Editing a minibinder against a Verrucomicrobiota SMP-30/Gluconolactonase/LRE-like protein

The target was the SMP-30/Gluconolactonase/LRE-like region domain-containing protein from Verrucomicrobiota.

Target sequence, possibly one domain of the protein: MLNTDSGNVIAKIDISGDPDEIFYDSKYHRIYTLCGAGKINILDQIDPNTYAVSTKIDTKDGARTGLFVPERQALFVAIPHRGSQDAEIREYKIE

Starting binder sequence: MITYYYYKLVKDKDGNLYYVYANEDGEYFYLKVDPDTFELIGFFEDDPEPDELLGPDEYYEIQ

Co-folded model of the target and the binder:
Amino acid sequence: MLNTDSGNVIAKIDISGDPDEIFYDSKYHRIYTLCGAGKINILDQIDPNTYAVSTKIDTKDGARTGLFVPERQALFVAIPHRGSQDAEIREYKIE
Amino acid sequence: MITYYYYKLVKDKDGNLYYVYANEDGEYFYLKVDPDTFELIGFFEDDPEPDELLGPDEYYEIQ
């Protein structure tokens, strides 16, 4: 089901982290959240209005910004430079 | 997972500043940044063509 302005994906989601960005994958009915504490949450649809975390991916501190590109089925995450942490972009293929 | 590492800084004709990241296969990813604060403004929805950007002569030091 496609999201519209009135159909934002913020259904009943139990996200313990304070996400900085949220993306909806309408092809697989999944939600991706990016948390600045260094987490990606993948949420699967349990029913039409309910999503639950199925996968957590560790990134790095400050990785709060990204882009979901449906035509590539890829989630890009920006890792900022912090002290000894080098800046990088991670592309996760998610099918 | 594919990892892109910082390659270079470029500026387009409108004065927009981008970090260019490259992976091991030579594919590029562009991050638009604020030229005054150096904060990420957003991702490009489509990668710009290299010849659409000003050349490396427009480099800026990044903090």

Every structure and effect described here came from a computational prediction of the interface, and none was measured.

1. The first step changed binder Tyr4 to Glu, Leu31 to Phe and Phe43 to Ile. One would have expected this variant to bind more weakly than the starting design. The edits lay in the first, third and fourth strands, but neither binder could be placed reliably on the target, so contacts offered no explanation. The starting design remained the current lead.

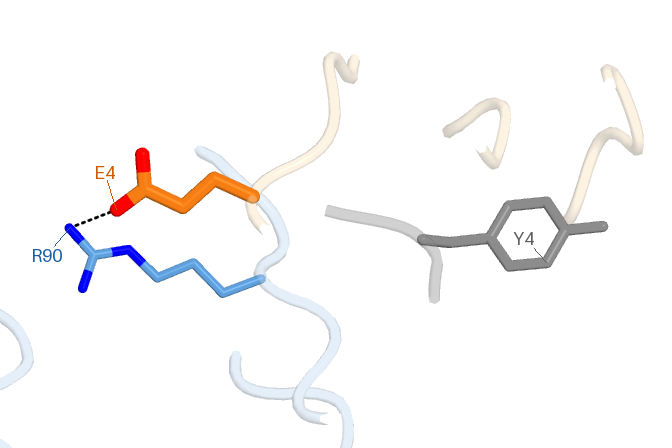
Tyr4 to Glu near target Arg90, with the old binder laid onto the new pose, the old side chain gray, the new one orange and target residues blue. The close-ups each come from a single predicted structure, whose polar contacts are dashed; the description keeps to bonds found in a majority of the models.

2. Next came Leu40 to Gln and Asp47 to Asn, both in binder loops. Relative to the current lead, predicted affinity was raised. The binder now took a definite position on the target, although neither new side chain made a consistent contact that would explain why. Both edits were carried forward.

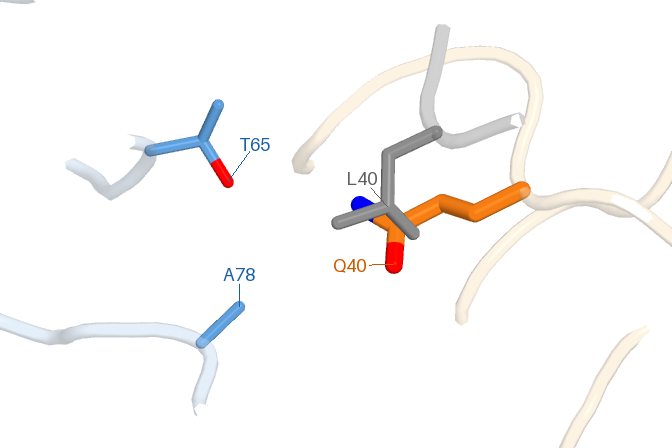
Leu40 to Gln, with target Thr65 and Ala78.

3. With Tyr5 to Met, Tyr21 to Leu and Phe29 to Leu in its first three strands, the binder's hold was predicted to loosen greatly. Tyr5 had rested against target Glu88, Tyr21 against target Ala87, Glu88 and Ile89, and Phe29 against target Phe76 and Ile89. The variant had no reliable placement and was dropped. Removing three broad rings together plausibly cost too much packing surface.

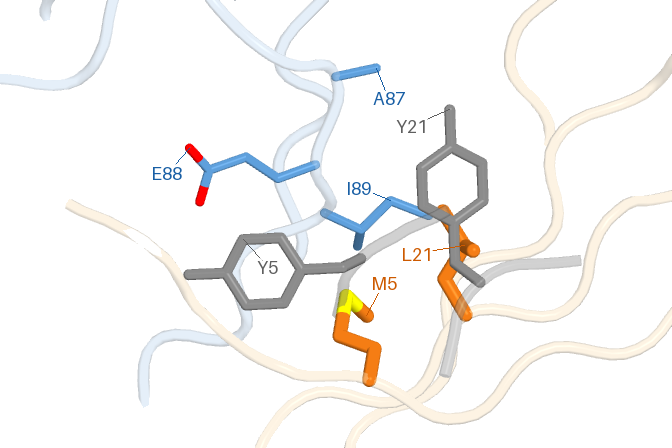
Tyr21 to Leu and Tyr5 to Met, overlaid on the earlier pose beside target Ala87, Glu88 and Ile89.

4. For the variant combining Phe29 to Thr, Phe38 to Tyr and Asp46 to Ile, the modelled interface bound better. Thr29 kept the contact with target Ile89 but gave up target Phe76, and binder Tyr5 left target Glu88. In a binder loop, Ile46 met target Arg72 and Phe76, where Asp46 had found no lasting partner. Position 38 stayed out of contact. The new nonpolar packing may have helped, though it was not tested alone. This became the current lead.

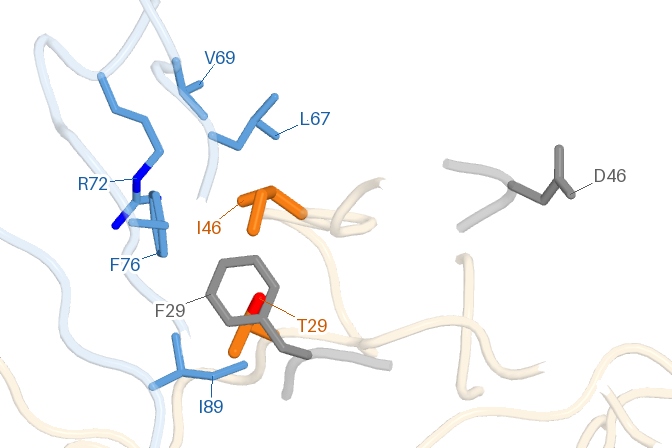
Phe29 to Thr and Asp46 to Ile, with target Arg72, Phe76 and Ile89.

5. The computed verdict on Tyr4 to Glu with Ile46 to Asp was sharply reduced binding. Binder Tyr4 had packed against target Phe76, Ile89 and Glu91, paired its backbone with that of Ile89, and hydrogen-bonded to Glu91. Ile46 had covered target Arg72 and Phe76. Two carboxylates probably suited this partly nonpolar surface poorly, and the variant, lacking a credible pose, was discarded.

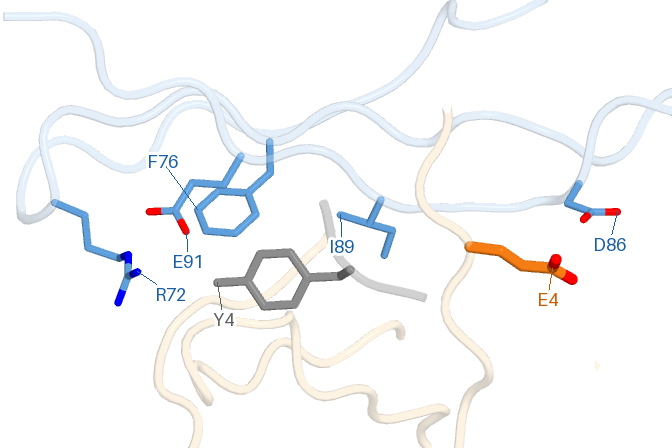
Tyr4 to Glu, overlaid on the earlier pose beside target Phe76, Ile89 and Glu91.

6. Ile2 to Leu rendered the binder about equally potent in predicted binding. Both versions of this first-strand residue formed a backbone hydrogen bond with target Glu91, but only isoleucine also packed against it. That packing therefore seemed to matter little. The current lead kept Ile2.

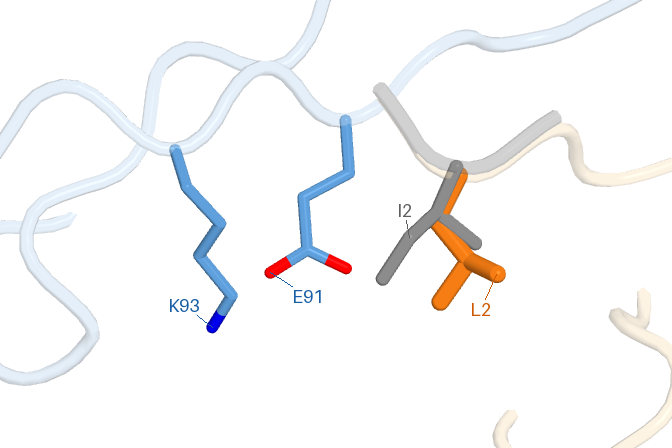
Ile2 to Leu, with target Glu91 and Lys93.

7. One would have expected the variant with Tyr4 to Glu and Gln40 to Asn to bind far more weakly than the current lead. In that lead, Gln40 hydrogen-bonded to target Thr65, and Tyr4 to target Glu91. The shorter asparagine might not have reached, while Glu4 would have put one acid beside another. No dependable pose remained to check either idea, and neither edit was kept.

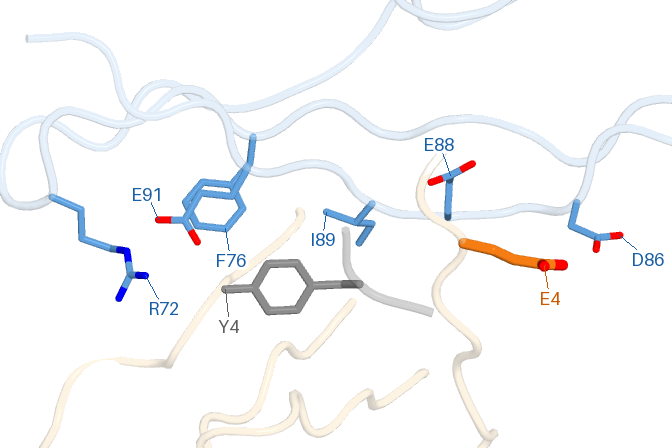
Tyr4 to Glu, overlaid on the earlier pose near target Phe76, Glu88, Ile89 and Glu91.

8. This step combined Met1 to Ser, Ile2 to Gly and Phe44 to Tyr. Predicted affinity was greatly lowered. Met1 had lain against target Arg90 and Tyr92, Ile2 had paired with target Glu91, and the loop residue Phe44 had touched target Leu67 and Ile89. Flexible glycine may have weakened the first strand, but the other edits could also have contributed. The variant had no settled position and was set aside.

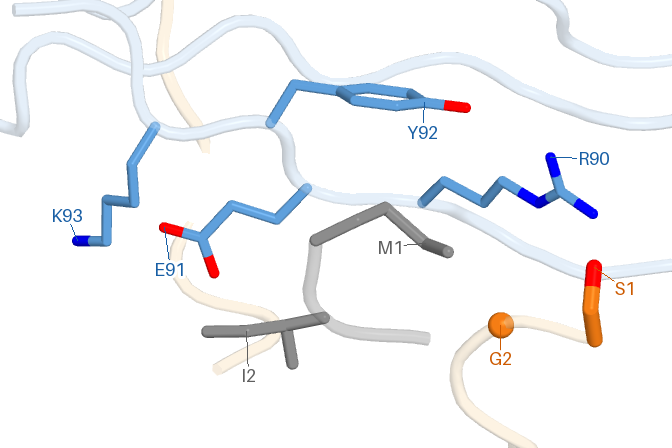
Ile2 to Gly and Met1 to Ser, overlaid on the earlier pose along target Arg90 through Lys93.

9. With Met1 to Tyr, Tyr21 to Ile and Ile46 to Val present, the binder's hold was predicted to loosen. Tyr1 preserved the packing against target Arg90 and Tyr92, but the smaller Ile21 lost target Glu88 and Ile89, and Val46 lost target Arg72 and Phe76. The binder shifted, bringing its Thr3 into a hydrogen bond with target Glu88 and its Tyr6 against target Ala87 and Glu88, while its Glu27 left the like charge of target Glu91. These gains apparently fell short, and the current lead stood.

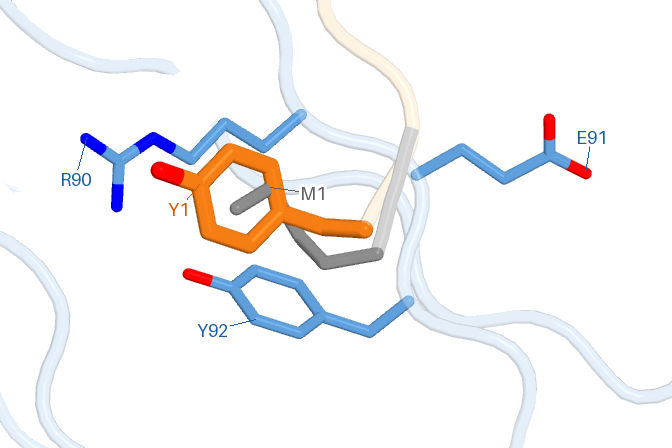
Met1 to Tyr, with target Arg90, Glu91 and Tyr92.

10. For the Thr29 to Tyr variant, the modelled interface bound far worse. Threonine had sat against target Ile89, and this edit alone left the binder without a reliable placement. Phenylalanine had been accommodated here earlier, so ring size was an incomplete explanation. Perhaps the added hydroxyl fitted badly, or Ile46 now left less room. Thr29 stayed.

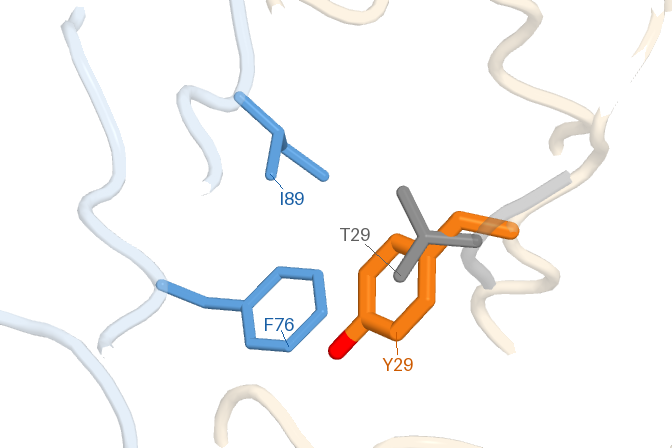
Thr29 to Tyr, with target Phe76 and Ile89.

11. The predicted verdict on Met1 to Asp, Thr3 to Asn and Phe44 to Thr was much reduced binding. Met1 had contacted target Arg90 and Tyr92, Thr3 target Glu88, and Phe44 target Leu67 and Ile89. More polar replacements may have packed less well, but without a trustworthy pose or separate tests, none could be singled out. All were dropped.

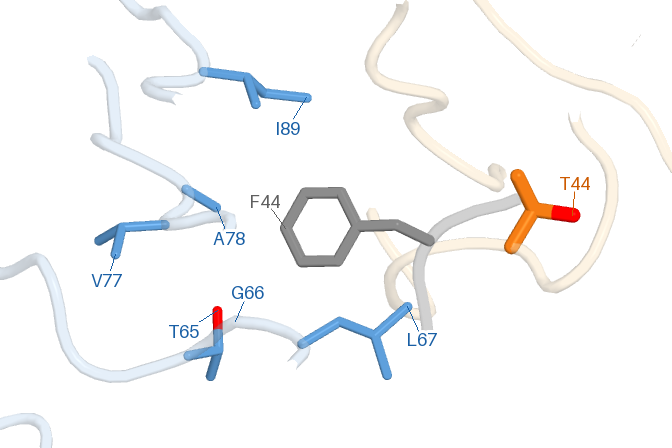
Phe44 to Thr, overlaid on the earlier pose beside target Leu67, Ala78 and Ile89.

12. Tyr4 to Glu, Phe44 to Asp and Pro50 to Leu rendered the binder far less potent in predicted binding. Both rings had leaned on target Ile89, whereas the loop residue Pro50 had no regular partner. Burying charges against a hydrocarbon side chain is costly, which may explain why no convincing pose emerged. The current lead was unchanged.

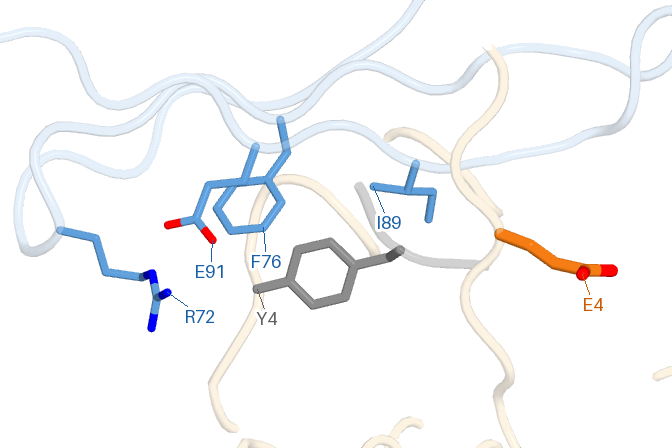
Tyr4 to Glu, overlaid on the earlier pose near target Arg72, Phe76, Ile89 and Glu91.

13. One would have expected the variant with Thr3 to Arg and Ala22 to Val to bind more tightly than the current lead. The contacts did not explain this: Thr3 had packed against target Glu88, whereas Arg3 sat near the like charge of target Arg90. Position 22, in the second strand, had no persistent target contact before or after, although valine's preference for strands might have steadied the fold. Both edits were adopted.

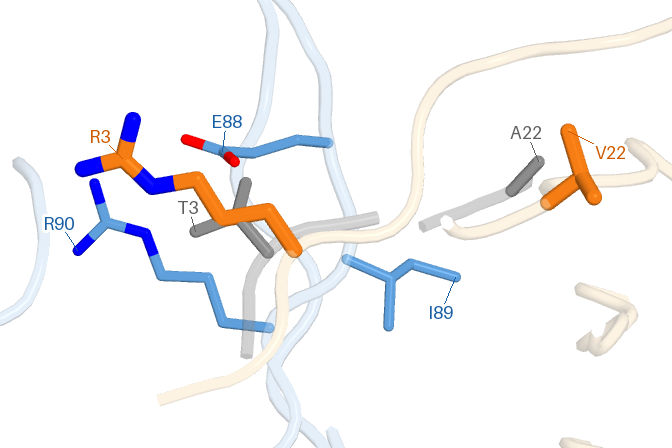
Thr3 to Arg and Ala22 to Val, with target Glu88, Ile89 and Arg90.

14. The next edits were Tyr4 to Leu and Phe44 to Val. Computed affinity was lowered steeply. Phe44 had by now spread across target Gly66, Leu67, Phe76, Ala78 and Ile89, while Tyr4 packed against target Phe76 and Ile89 and hydrogen-bonded to target Glu91. The variant could not be placed with confidence and was rejected, suggesting that nonpolar character at these two positions was not enough.

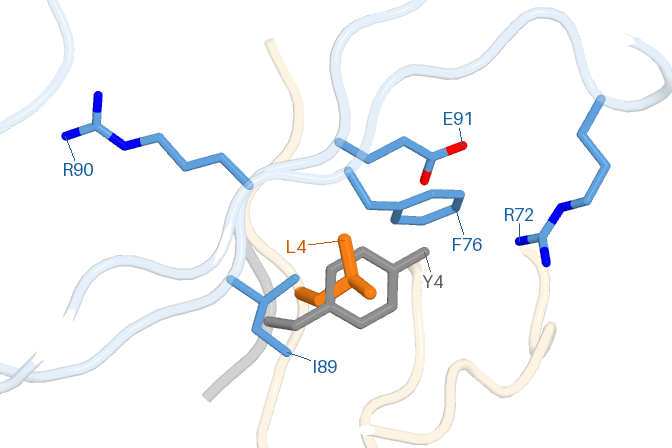
Tyr4 to Leu, overlaid on the earlier pose beside target Phe76, Ile89 and Glu91.

15. With Tyr7 to Asp, Lys8 to Met and Phe44 to Ala present, the binder's hold was predicted to tighten. First-strand positions 7 and 8 stayed off the target, and Ala44 kept none of the ring's contacts. Binder Ile46 also left target Arg72 and Phe76, and binder Glu27 lost a salt bridge to that arginine. In exchange, binder Tyr4, Leu31 and Phe43 gained packing against target Glu91, Ile89 and Thr65, respectively. The interface seemed to have repacked around other side chains, and all three edits entered the current lead.

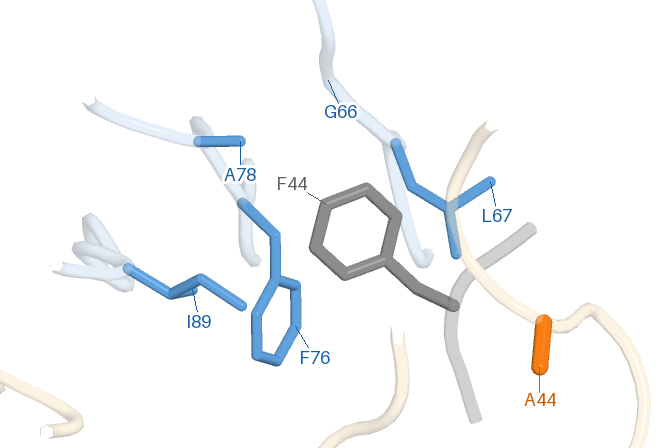
Phe44 to Ala, with target Gly66, Leu67, Phe76, Ala78 and Ile89.

16. For the Gln40 to Thr variant, the modelled interface bound better. Glutamine had only grazed target Thr65 and Ala78, and threonine made no sustained contact. The gain belonged to this single edit, but no new interaction accounted for it. A short, branched side chain may simply have suited the loop. Thr40 was carried forward.

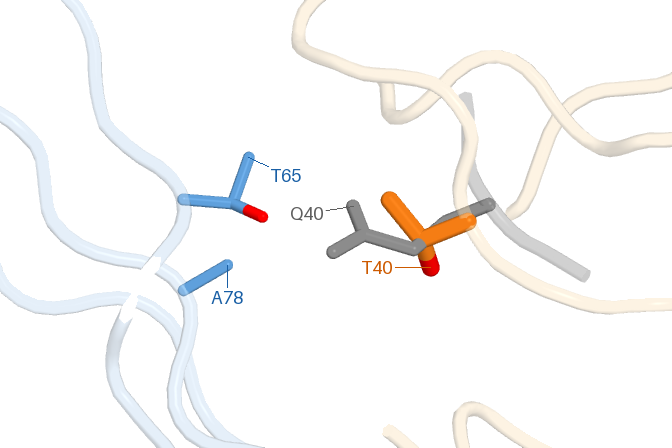
Gln40 to Thr, with target Thr65 and Ala78.

17. The computed verdict on Thr40 to Gln, Asp51 to Tyr and Asp57 to Gly was reduced binding. Gln40 again brushed target Thr65 and Ala78, while binder positions 51, in the fifth strand, and 57, in a loop, remained out of contact. Undoing the previous step was a plausible cause, and the current lead was retained.

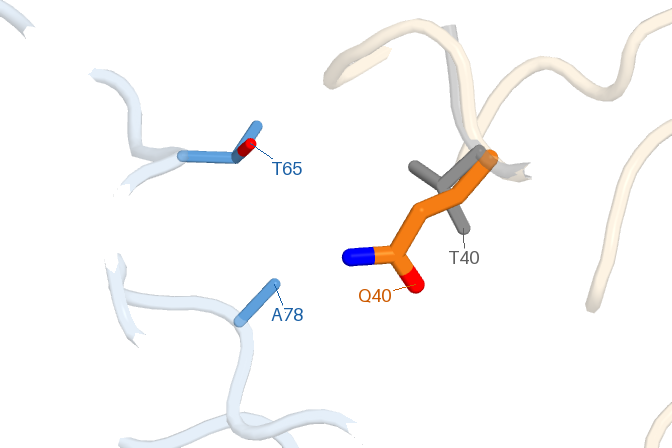
Thr40 to Gln, with target Thr65 and Ala78.

18. Tyr4 to Glu, Gly42 to Glu and Phe43 to Ile rendered the binder much less potent in predicted binding. In the fourth strand, Gly42 had just reached target Thr65, while Phe43 covered target Thr65 through Leu67, Phe76 through Ala78, and Ile89. Losing that ring together with Tyr4 probably removed the main packing surface. The variant had no reliable pose and was discarded.

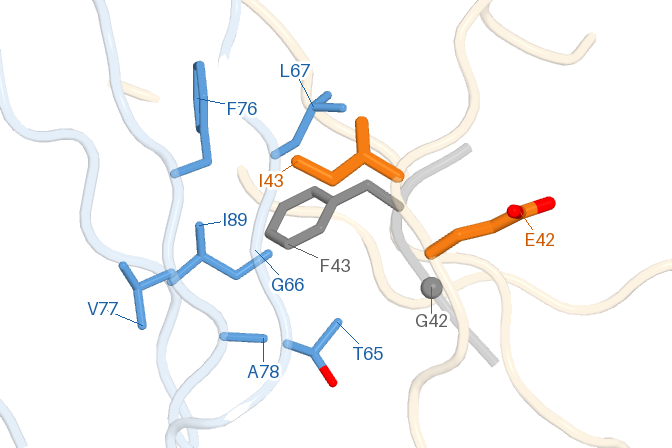
Phe43 to Ile and Gly42 to Glu, overlaid on the earlier pose near target Thr65, Leu67, Phe76 and Ile89.

19. One would have expected the variant with Thr40 to Gln and Glu45 to Ala to bind more weakly than the current lead. Gln40 regained its glancing contact with target Thr65 and Ala78, and binder loop position 45 engaged the target in neither form. This agreed with a preference for Thr40, though an effect of Ala45 could not be excluded. Neither edit was kept.

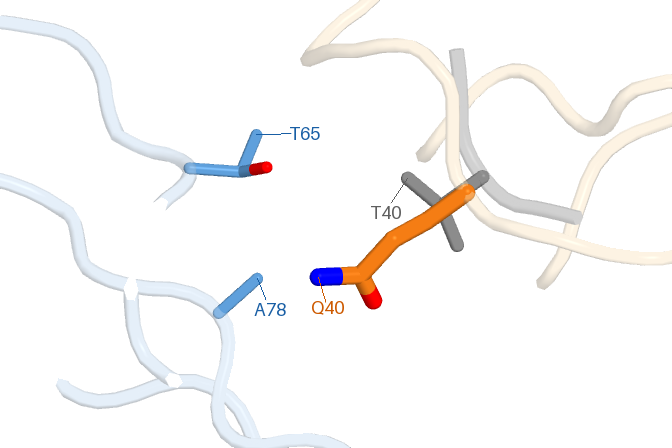
Thr40 to Gln beside target Thr65 and Ala78.

The best design overall came from step 16. It differed from the start by Arg3, Asp7, Met8, Val22, Thr29, Tyr38, Thr40, Ala44, Ile46 and Asn47. Its predicted binding was far better than that of the start, with moderate confidence in the modelled interface.

Final binder sequence: MIRYYYDMLVKDKDGNLYYVYVNEDGEYTYLKVDPDTYETIGFAEINPEPDELLGPDEYYEIQ

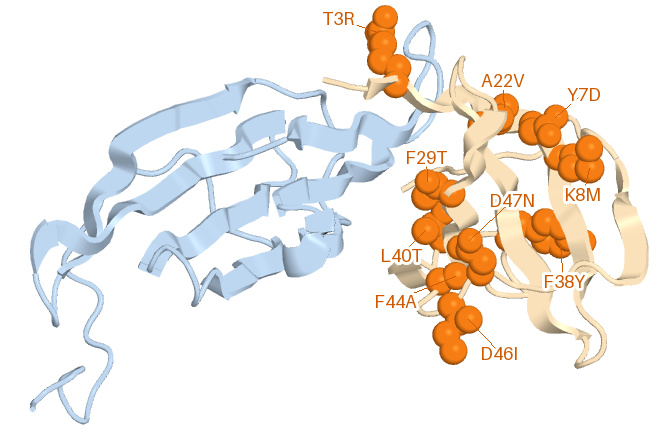
The final complex, with the target pale blue, the binder pale orange and side chains that differ from the start as orange spheres.

The predictions favored a binder whose first strand paired with a target strand, through backbone hydrogen bonds from Ile2 to target Glu91 and from Tyr4 to target Ile89. Leucine served about as well at position 2. Alongside, Met1 covered target Arg90 and Tyr92, and Arg3 formed a salt bridge with target Glu88 in the final model, despite lying near target Arg90. At the other end of the binder, Tyr60, Glu61 and Gln63 met the target loop from Pro80 to Arg82, although no edit tested them.

The predictions also favored aromatic and nonpolar packing around target Ile89, supplied by binder Tyr4, Tyr21, Leu31 and Phe43, with Tyr4 and Phe43 reaching target Phe76 too. Every variant that replaced one of these four fared worse, though always with other edits present. Compact threonine suited binder positions 29 and 40, and position 44 could be small once Phe43 covered the patch. The changes to avoid, on this computed evidence, were tyrosine at 29, a return to glutamine at 40 and, less directly, glycine at 2 or acidic or smaller side chains in place of the rings at 4, 21 and 43.